# Minibinder design against an SCP2 domain-containing protein

The target was an SCP2 domain-containing protein from an Acidimicrobiales bacterium.

Target sequence: MSPYPFLSPEWIEAAQAIREEYRDQVPPPTIVVRANVVLRDVPFGDGELYGFVDTSDGAMILEPGALDDPEVTITTDYATAHALFVSQDASKLMESFMLGKILITGDVAKVLALSPKVEPDQASLAQEIGERLEAITAG

Starting binder sequence: GEEERKLFRRLAEIRFGPPDQIKNEESYEILMDFFENMAEKSSGEKRLIYEDVKEVVEEIYERRQGN

Folding the sequences together gives this model.
Amino acid sequence: MSPYPFLSPEWIEAAQAIREEYRDQVPPPTIVVRANVVLRDVPFGDGELYGFVDTSDGAMILEPGALDDPEVTITTDYATAHALFVSQDASKLMESFMLGKILITGDVAKVLALSPKVEPDQASLAQEIGERLEAITAG
Amino acid sequence: GEEERKLFRRLAEIRFGPPDQIKNEESYEILMDFFENMAEKSSGEKRLIYEDVKEVVEEIYERRQGN
């Protein structure tokens, strides 16, 4: 067990390896979304992180960088993103948005649709993946 | 309490009121389904807050459709 800061390069590599282990077990995304994500006040690197989510080809692509033509851009800070990761709770995402901790430019509905909708028959798999991700995360 | 419900109704107007926040009917249906599901999974005041927010979003969208 070698915990890394949330979203550090080492964390991202480990998280991607976990995602690959479960690729064939996780149902494909049900919503097509193309979103850019900007994180500020990051406690490492140059203080900002850029990534994107793209589900247009039937799988969830989540990589560093930015899309040229996103449907939505999500801007927040590292602390808010970390708290959402720890909570694993869609209601916290909505609350953070409502309170202004997350700025969303574009189609807000697409951002809410990215929250995992865990059906009862997928709950143990989602919990297992969440526990694996928590295990690699410092703090 | 009823002050939190009033607060979240006001916040819903602020966050969903701008035209870009609900782009089309697909986006509206996603939001309505999201709030309905969250209300179903919640109890007490939290459930009421989700029902309140859903109502505000519905009113916002219907106003734009000319209703």
């Amino acid at each position: 067990m070698s915990p890394y800061p949330f979203l550090s390069p080492e964390w991202i590599e480990a998280a991607q390896a976990i995602r690959e282990e479960y690729r064939d077990q996780v149902p494909p995304p049900t919503i097509v979304v193309r979103a850019n994500v900007v994180l500020r006040d990051v406690p490492f690197g140059d203080g900002e992180l850029y990534g994107f989510v793209d589900t247009s080809d039937g799988a969830m692509i989540l990589e560093p960088g930015a899309l040229d033509d996103p449907e939505v851009t999500i801007t927040t800070d590292y602390a808010t993103a970390h708290a959402l990761f720890v909570s694993q709770d869609a209601s916290k995402l909505m609350e953070s948005f409502m309170l202004g901790k997350i700025l969303i430019t574009g189609d807000v509905a697409k951002v809410l649709a990215l929250s995992p909708k865990v059906e009862p028959d997928q709950a143990s798999l989602a919990q297992e993946i969440g526990e694996r991700l928590e295990a690699i995360t410092a703090g | 309490g009823e002050e939190e419900r009033k607060l979240f109704r006001r916040l819903a107007e602020i966050r969903f009121g701008p035209p870009d926040q609900i782009k089309n009917e697909e986006s509206y249906e996603i939001l309505m389904d999201f709030f309905e599901n969250m209300a179903e999974k919640s109890s007490g005041e939290k459930r009421l807050i989700y029902e309140d927010v859903k109502e505000v979003v519905e009113e916002i969208y219907e106003r734009r459709q000319g209703n």

All structures and effects on binding described here were computed, and none was tested by experiment.

## Helix contacts from target Met94 to Ala109

The first variant combined Ser27Asp + Tyr50Phe. Ser27, in the binder's second helix, had hydrogen-bonded to target Asp107, and Tyr50, in the third, had packed against target Met94. The pair was predicted to destabilize the complex. No reliable binding arrangement emerged. A carboxylate facing Asp107 could have been repelled, although the loss of the tyrosine hydroxyl may also have mattered.

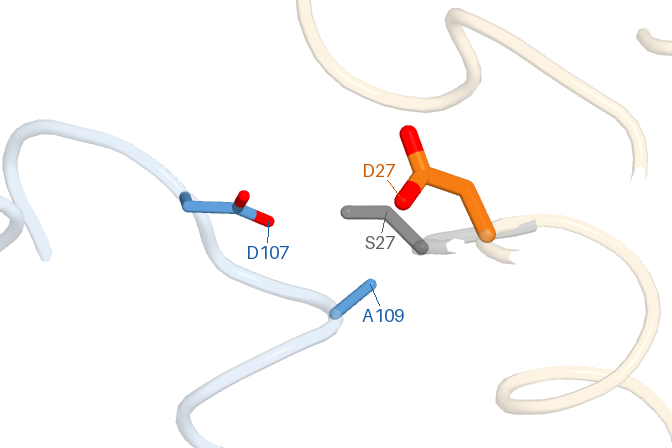
Ser27Asp near target Asp107 and Ala109, with the old side chain in gray, the new one in orange and target residues in blue. Throughout, dashed lines are the polar contacts of just the one model drawn; the text follows the consensus of the predictions, so the two can differ.

Phe8Asp + Arg15Lys altered the binder's first helix. Phe8 had rested on target Met98, while Arg15 had packed against target Phe97 and Met98 and hydrogen-bonded to their backbone. This variant was predicted to destabilize the complex. Asp8 only grazed Met98, and Lys15 kept the packing without the hydrogen bonds. Binder Met38 and Val53 also lost contacts. A short, charged side chain probably covered the methionine poorly, but the two substitutions were not separated.

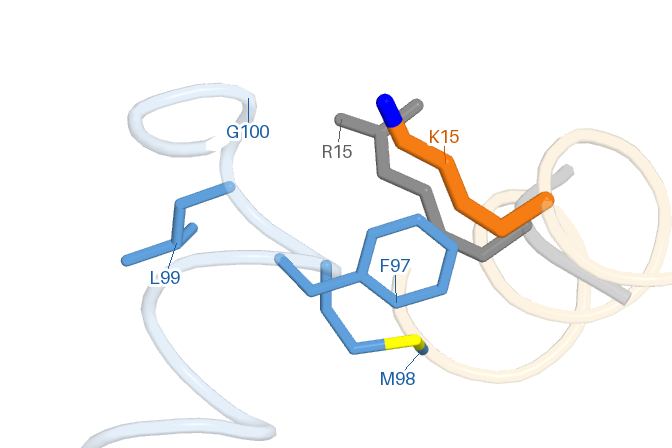
Arg15Lys beside target Phe97, Met98, Leu99 and Gly100.

Ala12Val enlarged a first-helix residue that had only brushed target Met98. The prediction was a less stable complex. The model could not place this binder with confidence, so the cause was unclear, though branched valine may have crowded the site or suited the helix less well.

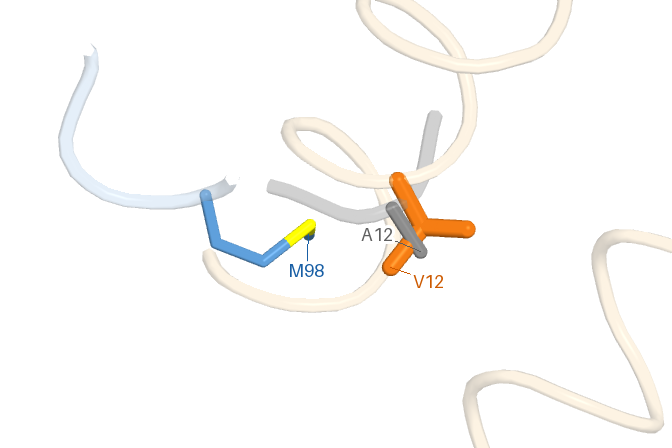
Ala12Val next to target Met98.

Lys23Met + Ile30Lys changed a loop residue that had lain against target Gly106 and Asp107, and a second-helix residue that had packed on target Ala109. Together they were predicted to destabilize the complex greatly. The binding geometry became uncertain. Putting a charge against nonpolar Ala109 was a plausible cause, as was removing one near acidic Asp107. The starting sequence remained the working design.

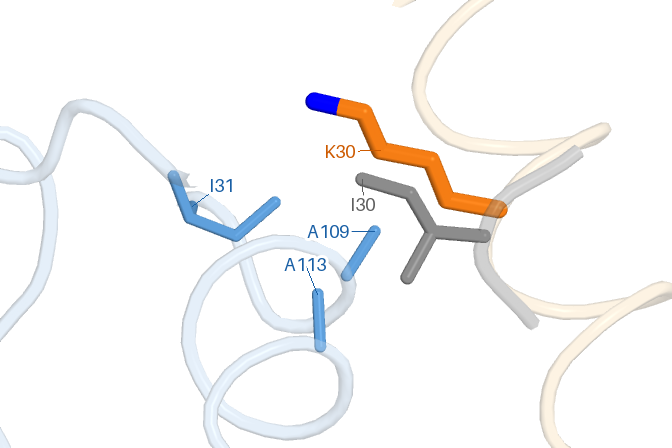
Ile30Lys among target Ile31, Ala109 and Ala113.

## The loop at target Val108 and its flanking helices

Gln21Lys lay in the loop between the binder's first and second helices, where the glutamine had packed against target Val108. It was predicted to stabilize the complex greatly and was carried into the working design. Lys21 kept that packing, hydrogen-bonded to the backbone of target Ile104 and formed a backbone-to-backbone hydrogen bond with Val108. Binder Asp20 gained hydrogen bonds to the backbone of target Gly106 and Asp107, and binder Phe16 reached Val108, although Met38 left target Ala90. The long lysine apparently reached a backbone carbonyl and helped seat the whole loop.

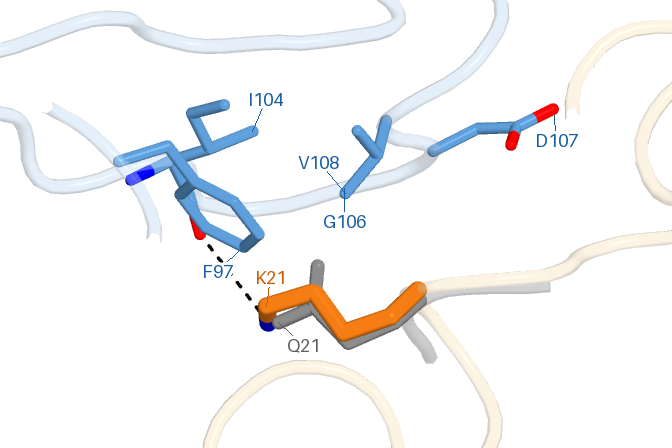
Gln21Lys with target Phe97, Ile104, Gly106, Asp107 and Val108.

In Phe8Trp + Asn37Asp, the old Phe8 had packed on target Met98, whereas Asn37, in the second helix, had made no lasting target contact. The combination was predicted to stabilize the complex, and both substitutions joined the working design. Trp8 spread across target Glu95, Met98 and Leu99, while binder Leu11 lost its contact with Met98. Asp37 formed a salt bridge with target Lys117. The broader ring offered a likely explanation, but this variant alone could not distinguish its contribution from that of the charge pair.

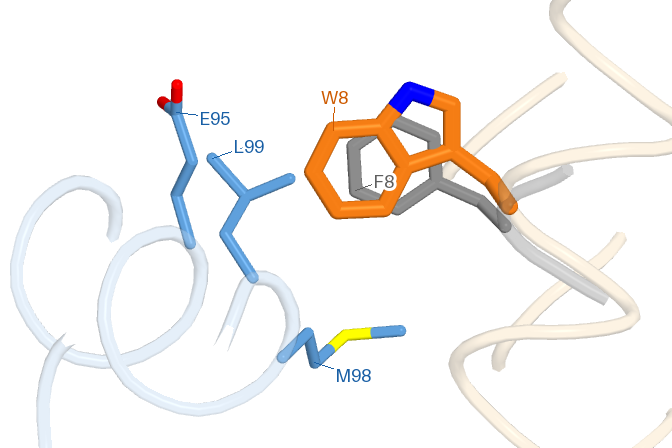
Phe8Trp against target Glu95, Met98 and Leu99.

Leu31Lys replaced a second-helix residue in light contact with target Met94, Val108, Ala109 and Leu112. A large destabilization of the complex was predicted. The variant had no dependable docked position. Despite its light contacts, leucine had occupied a nonpolar neighborhood, where a lysine would probably have had to shed water without finding a partner for its charge.

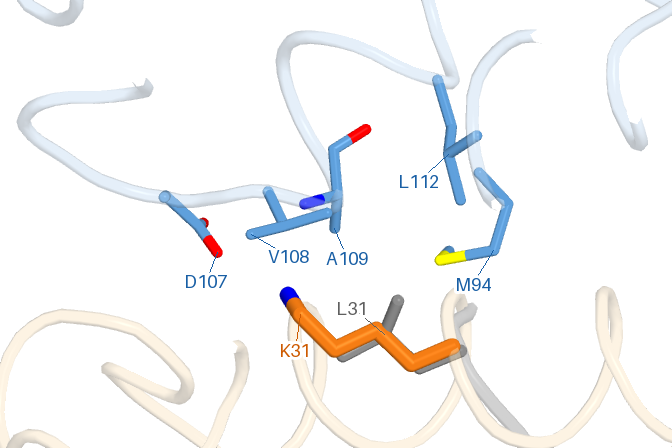
Leu31Lys, with the variant overlaid on the earlier design's pose, near target Met94, Asp107, Val108, Ala109 and Leu112.

Asp37Ser removed the carboxylate that had paired with target Lys117. The predicted stability of the complex was essentially unchanged, and the working design kept Asp37. Ser37 made no persistent target contact. The salt bridge therefore seemed to add little, perhaps because water competed for both charges, which pointed to Trp8 as the source of the earlier gain.

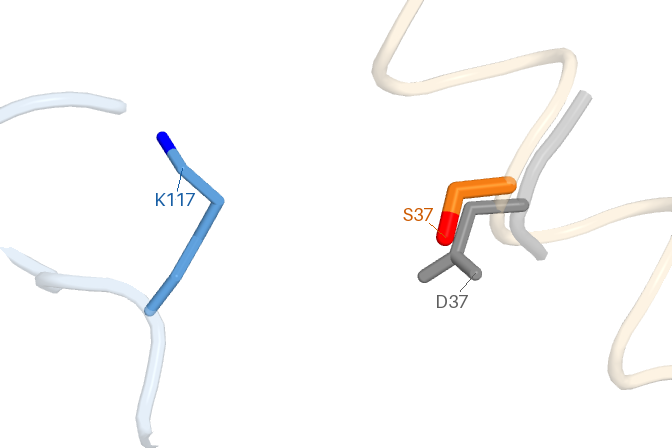
Asp37Ser near target Lys117.

Asp20Asn exchanged an acid for an amide in the binder's loop. Asp20 had packed against target Gly106, hydrogen-bonded to its backbone and made a backbone-to-backbone bond with target Asp107. The substitution was predicted to destabilize the complex severely. Asn20 held no steady contact, and binder Lys21 lost its hydrogen bonds to target Ile104 and Val108. Binder Phe16 also left target Met94, while Ile30 gained a contact with target Ile31. A carboxylate is a stronger hydrogen-bond acceptor than an amide, and it may have held the loop in register for its neighbor as well.

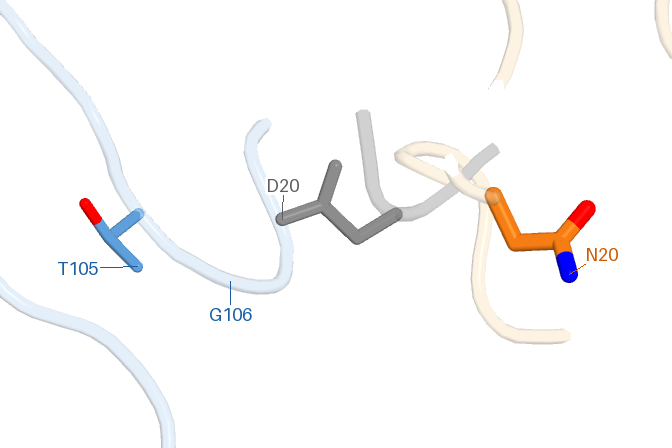
Asp20Asn beside target Thr105 and Gly106.

## Side chains around target Met94, Phe97 and Met98

Phe34Ile + Phe35Leu put aliphatic residues in place of adjacent rings on the second helix. Phe34 had packed against target Ala90, Met94 and Leu112, and Phe35 against Met94. The variant was predicted to leave the complex about as stable as before and was not adopted. Ile34 packed on target Leu112 and Ala113, and Leu35 stayed on Met94. Binder Met38 reached Met94 and Lys46 formed a salt bridge with target Glu95, while Phe16 and Asp20 lost some packing. This patch appeared to accept different nonpolar shapes, with gains and losses roughly balancing.

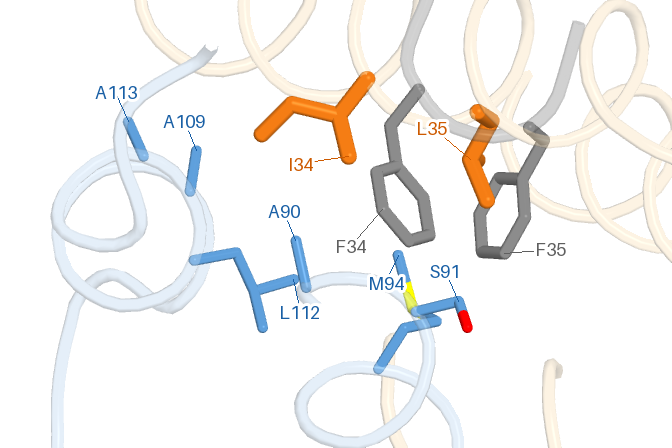
Phe34Ile + Phe35Leu facing target Ala90, Ser91, Met94, Ala109, Leu112 and Ala113.

Trp8Phe + Lys21Gln restored the starting residues at both positions. Trp8 had covered target Glu95, Met98 and Leu99, while Lys21 had packed on target Phe97 and Val108 and hydrogen-bonded to the backbone of Ile104 and Val108. The reversal was predicted to destabilize the complex sharply. Phe8 touched only Met98 and Gln21 only Val108, and binder Asp20 lost its hold on target Gly106. Contacts recovered by binder Leu11, Met38 and Lys46 evidently did not compensate. The result agreed with the earlier effect of Gln21Lys alone, without isolating the share due to Trp8.

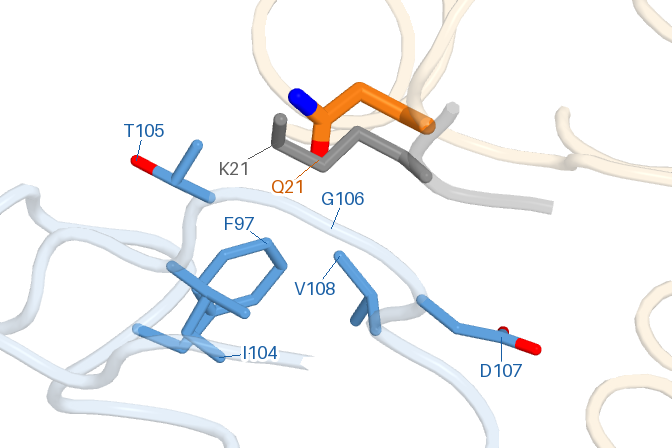
Lys21Gln with target Phe97 and the stretch from Ile104 to Val108.

Phe16Leu + Ile30Leu followed. Phe16, in the first helix, had contacted target Met94, Phe97, Met98 and Val108, and Ile30 had rested on target Ala109. Destabilization of the complex was predicted. Leu16 kept its other partners but missed Met94, while Leu30 packed on target Ile31 and Ala109. Binder Asp20 and Val53 lost packing, and Met38 gained some. Leucine may have filled the space at position 16 less completely than the ring, though the change at position 30 could also have contributed.

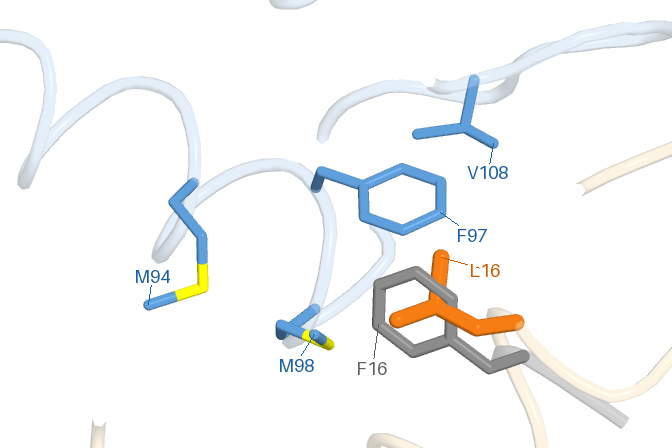
Phe16Leu among target Met94, Phe97, Met98 and Val108.

Arg15Phe + Ile30Leu paired the same change opposite target Ala109 with replacement of the arginine that had packed on target Phe97 and Met98 and hydrogen-bonded to the Phe97 backbone. This pair was predicted to destabilize the complex strongly. Phe15 packed on Phe97, Met98 and Val108 but could not supply the hydrogen bond, and Leu30 shifted to target Ala113. Binder Phe16 lost Met94 and Phe97, and Asp20 lost its bond to target Gly106, despite new contacts around target Ala90 and Ser91. The added ring may have displaced its neighbors, but its effect was not isolated.

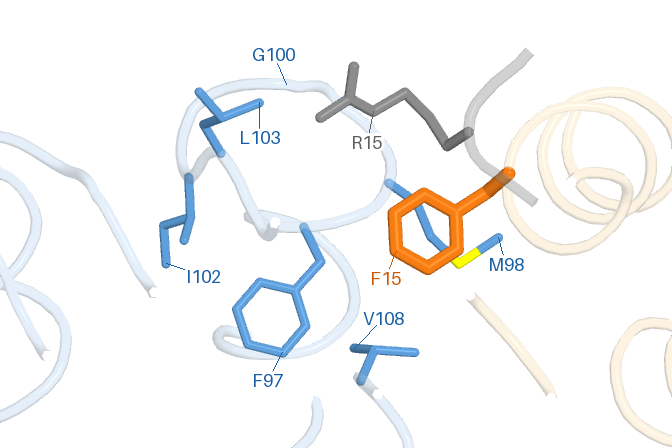
Arg15Phe near target Phe97, Met98, Gly100, Ile102, Leu103 and Val108.

## The loop at target Asp107 and the surrounding contacts

Ile22Asn made a polar residue of a loop position that had only skimmed target Asp107. The complex was predicted to be far less stable. Asn22 lightly touched target Gly106, but binder Asp20 and Lys21 lost their backbone-to-backbone bonds with target Asp107 and Val108, and Lys23 came away from Asp107. Isoleucine had probably supported the loop's shape, a role that its sparse target contacts did not reveal.

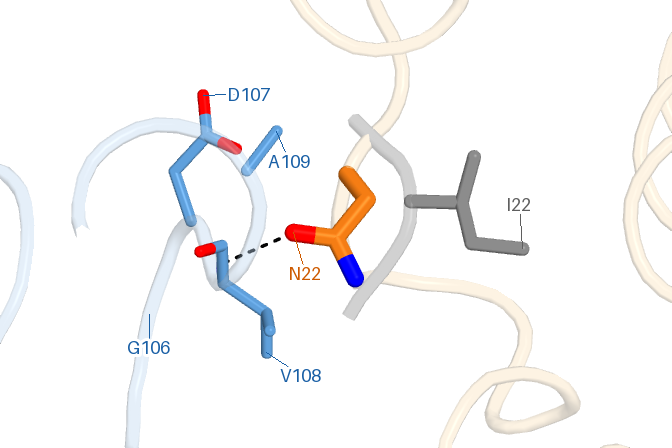
Ile22Asn alongside target Gly106, Asp107, Val108 and Ala109.

In Lys23Pro + Phe35Tyr, the loop lysine had packed against target Asp107 and the helical phenylalanine against target Met94. These substitutions were predicted to stabilize the complex, and both entered the working design. Pro23 remained on Asp107, while Tyr35 only grazed target Met94 and Met98. Binder Trp8 lost target Glu95, and Met38 lost its packing on target Ser91. The contacts did not explain the gain. Proline might have stiffened the loop in a suitable shape, but neither substitution was tried alone.

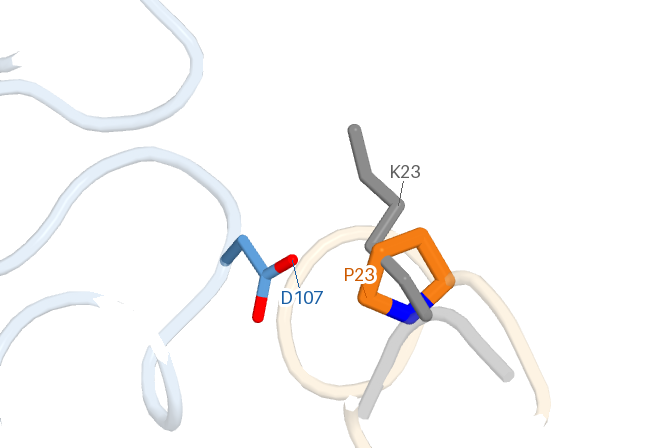
Lys23Pro against target Asp107.

Arg15Tyr + Pro23Glu replaced the arginine that had packed and hydrogen-bonded at target Phe97 and Met98, along with the proline resting on target Asp107. The variant was predicted to destabilize the complex substantially. Tyr15 packed on Phe97, Met98 and Gly100 without the backbone hydrogen bonds. Glu23 kept the packing and bonded to Asp107 through its backbone, but brought like charges close together. Repulsion, a looser loop or the ring at position 15 could each have outweighed new contacts from binder Met38 and Tyr50.

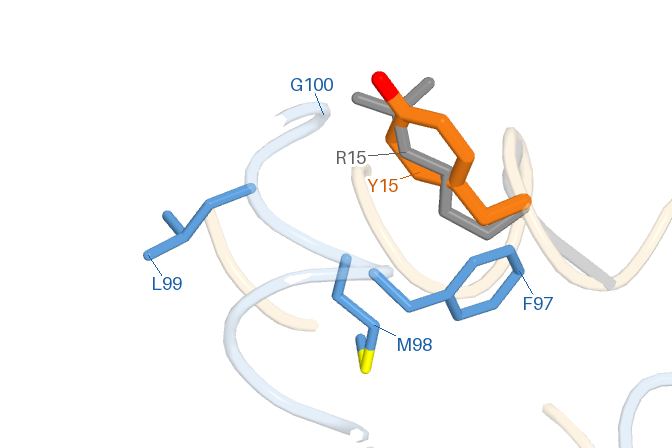
Arg15Tyr beside target Phe97, Met98, Leu99 and Gly100.

Arg15Lys + Met38Arg changed the same arginine at target Phe97 and Met98, together with a second-helix methionine that had barely reached target Ser91. No appreciable change in the stability of the complex was predicted, so the working design stayed as it was. Lys15 kept the packing but lost the backbone hydrogen bonds, and Arg38 hydrogen-bonded to Ser91. Either the new bond offset the loss or a long, basic side chain sufficed at position 15. The latter would implicate Phe8Asp in the earlier variant containing Lys15.

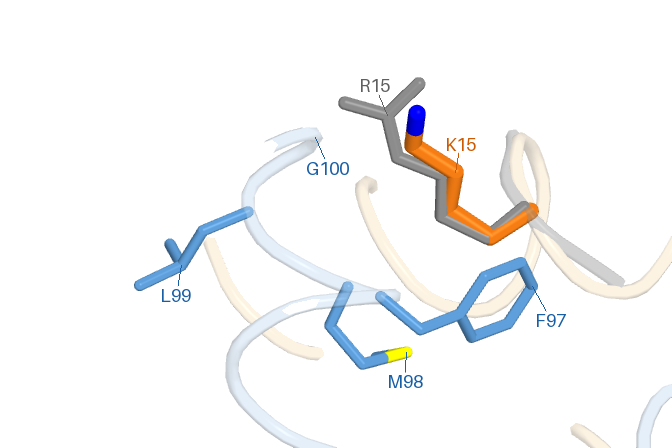
Arg15Lys with target Phe97, Met98, Leu99 and Gly100.

Asp37Asn returned the starting residue to a position that by then only brushed target Lys117. It was predicted neither to stabilize nor to destabilize the complex noticeably, and Asp37 was retained. Asn37 made the same faint contact. As with serine, the result suggested that charge mattered little here.

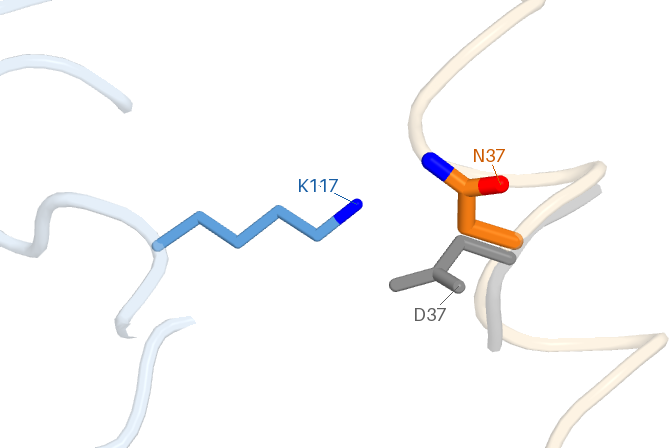
Asp37Asn near target Lys117.

## The interface as a whole

The best design carried Phe8Trp + Gln21Lys + Lys23Pro + Phe35Tyr + Asn37Asp. It was predicted to form a much more stable complex than the starting binder, with a confidently modeled interface.

Final binder sequence: GEEERKLWRRLAEIRFGPPDKIPNEESYEILMDFYEDMAEKSSGEKRLIYEDVKEVVEEIYERRQGN

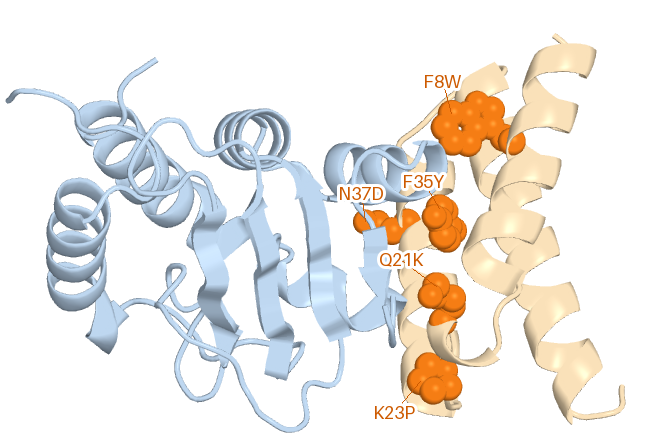
The whole final complex, with the target in pale blue, the binder in pale orange and side chains differing from the start as orange spheres.

The predictions favored a binder loop hydrogen-bonded to the target backbone between Ile104 and Val108. This called for a carboxylate at binder position 20 and a long, basic lysine at 21, with nonpolar Ile22 probably supporting them. Pro23, introduced alongside Tyr35, and Ser27 lay against target Asp107. Binder Glu26 paired with target Lys110 in the final model but was never varied.

On the target's helical surface, the predictions favored broad aromatic side chains: binder Trp8 over Met98 and Leu99, and Phe16 against Phe97, Met98 and Val108. Binder Val53 added packing on Met98, and position 15 appeared to suit a long, basic residue. Binder Ile30, Leu31 and Phe34 provided nonpolar cover for target Ala109, Ala90, Met94 and Leu112. Positions 34 and 35 tolerated aliphatic replacements together, and position 37 accepted each small polar residue tried.

The clearest changes to avoid, according to the predictions, were asparagine at binder position 20 or 22, glutamine at 21, lysine at 31 and valine at 12. Paired substitutions also argued, less conclusively, against acids facing target Asp107 or Met98, lysine at binder position 30 and aromatic rings at 15.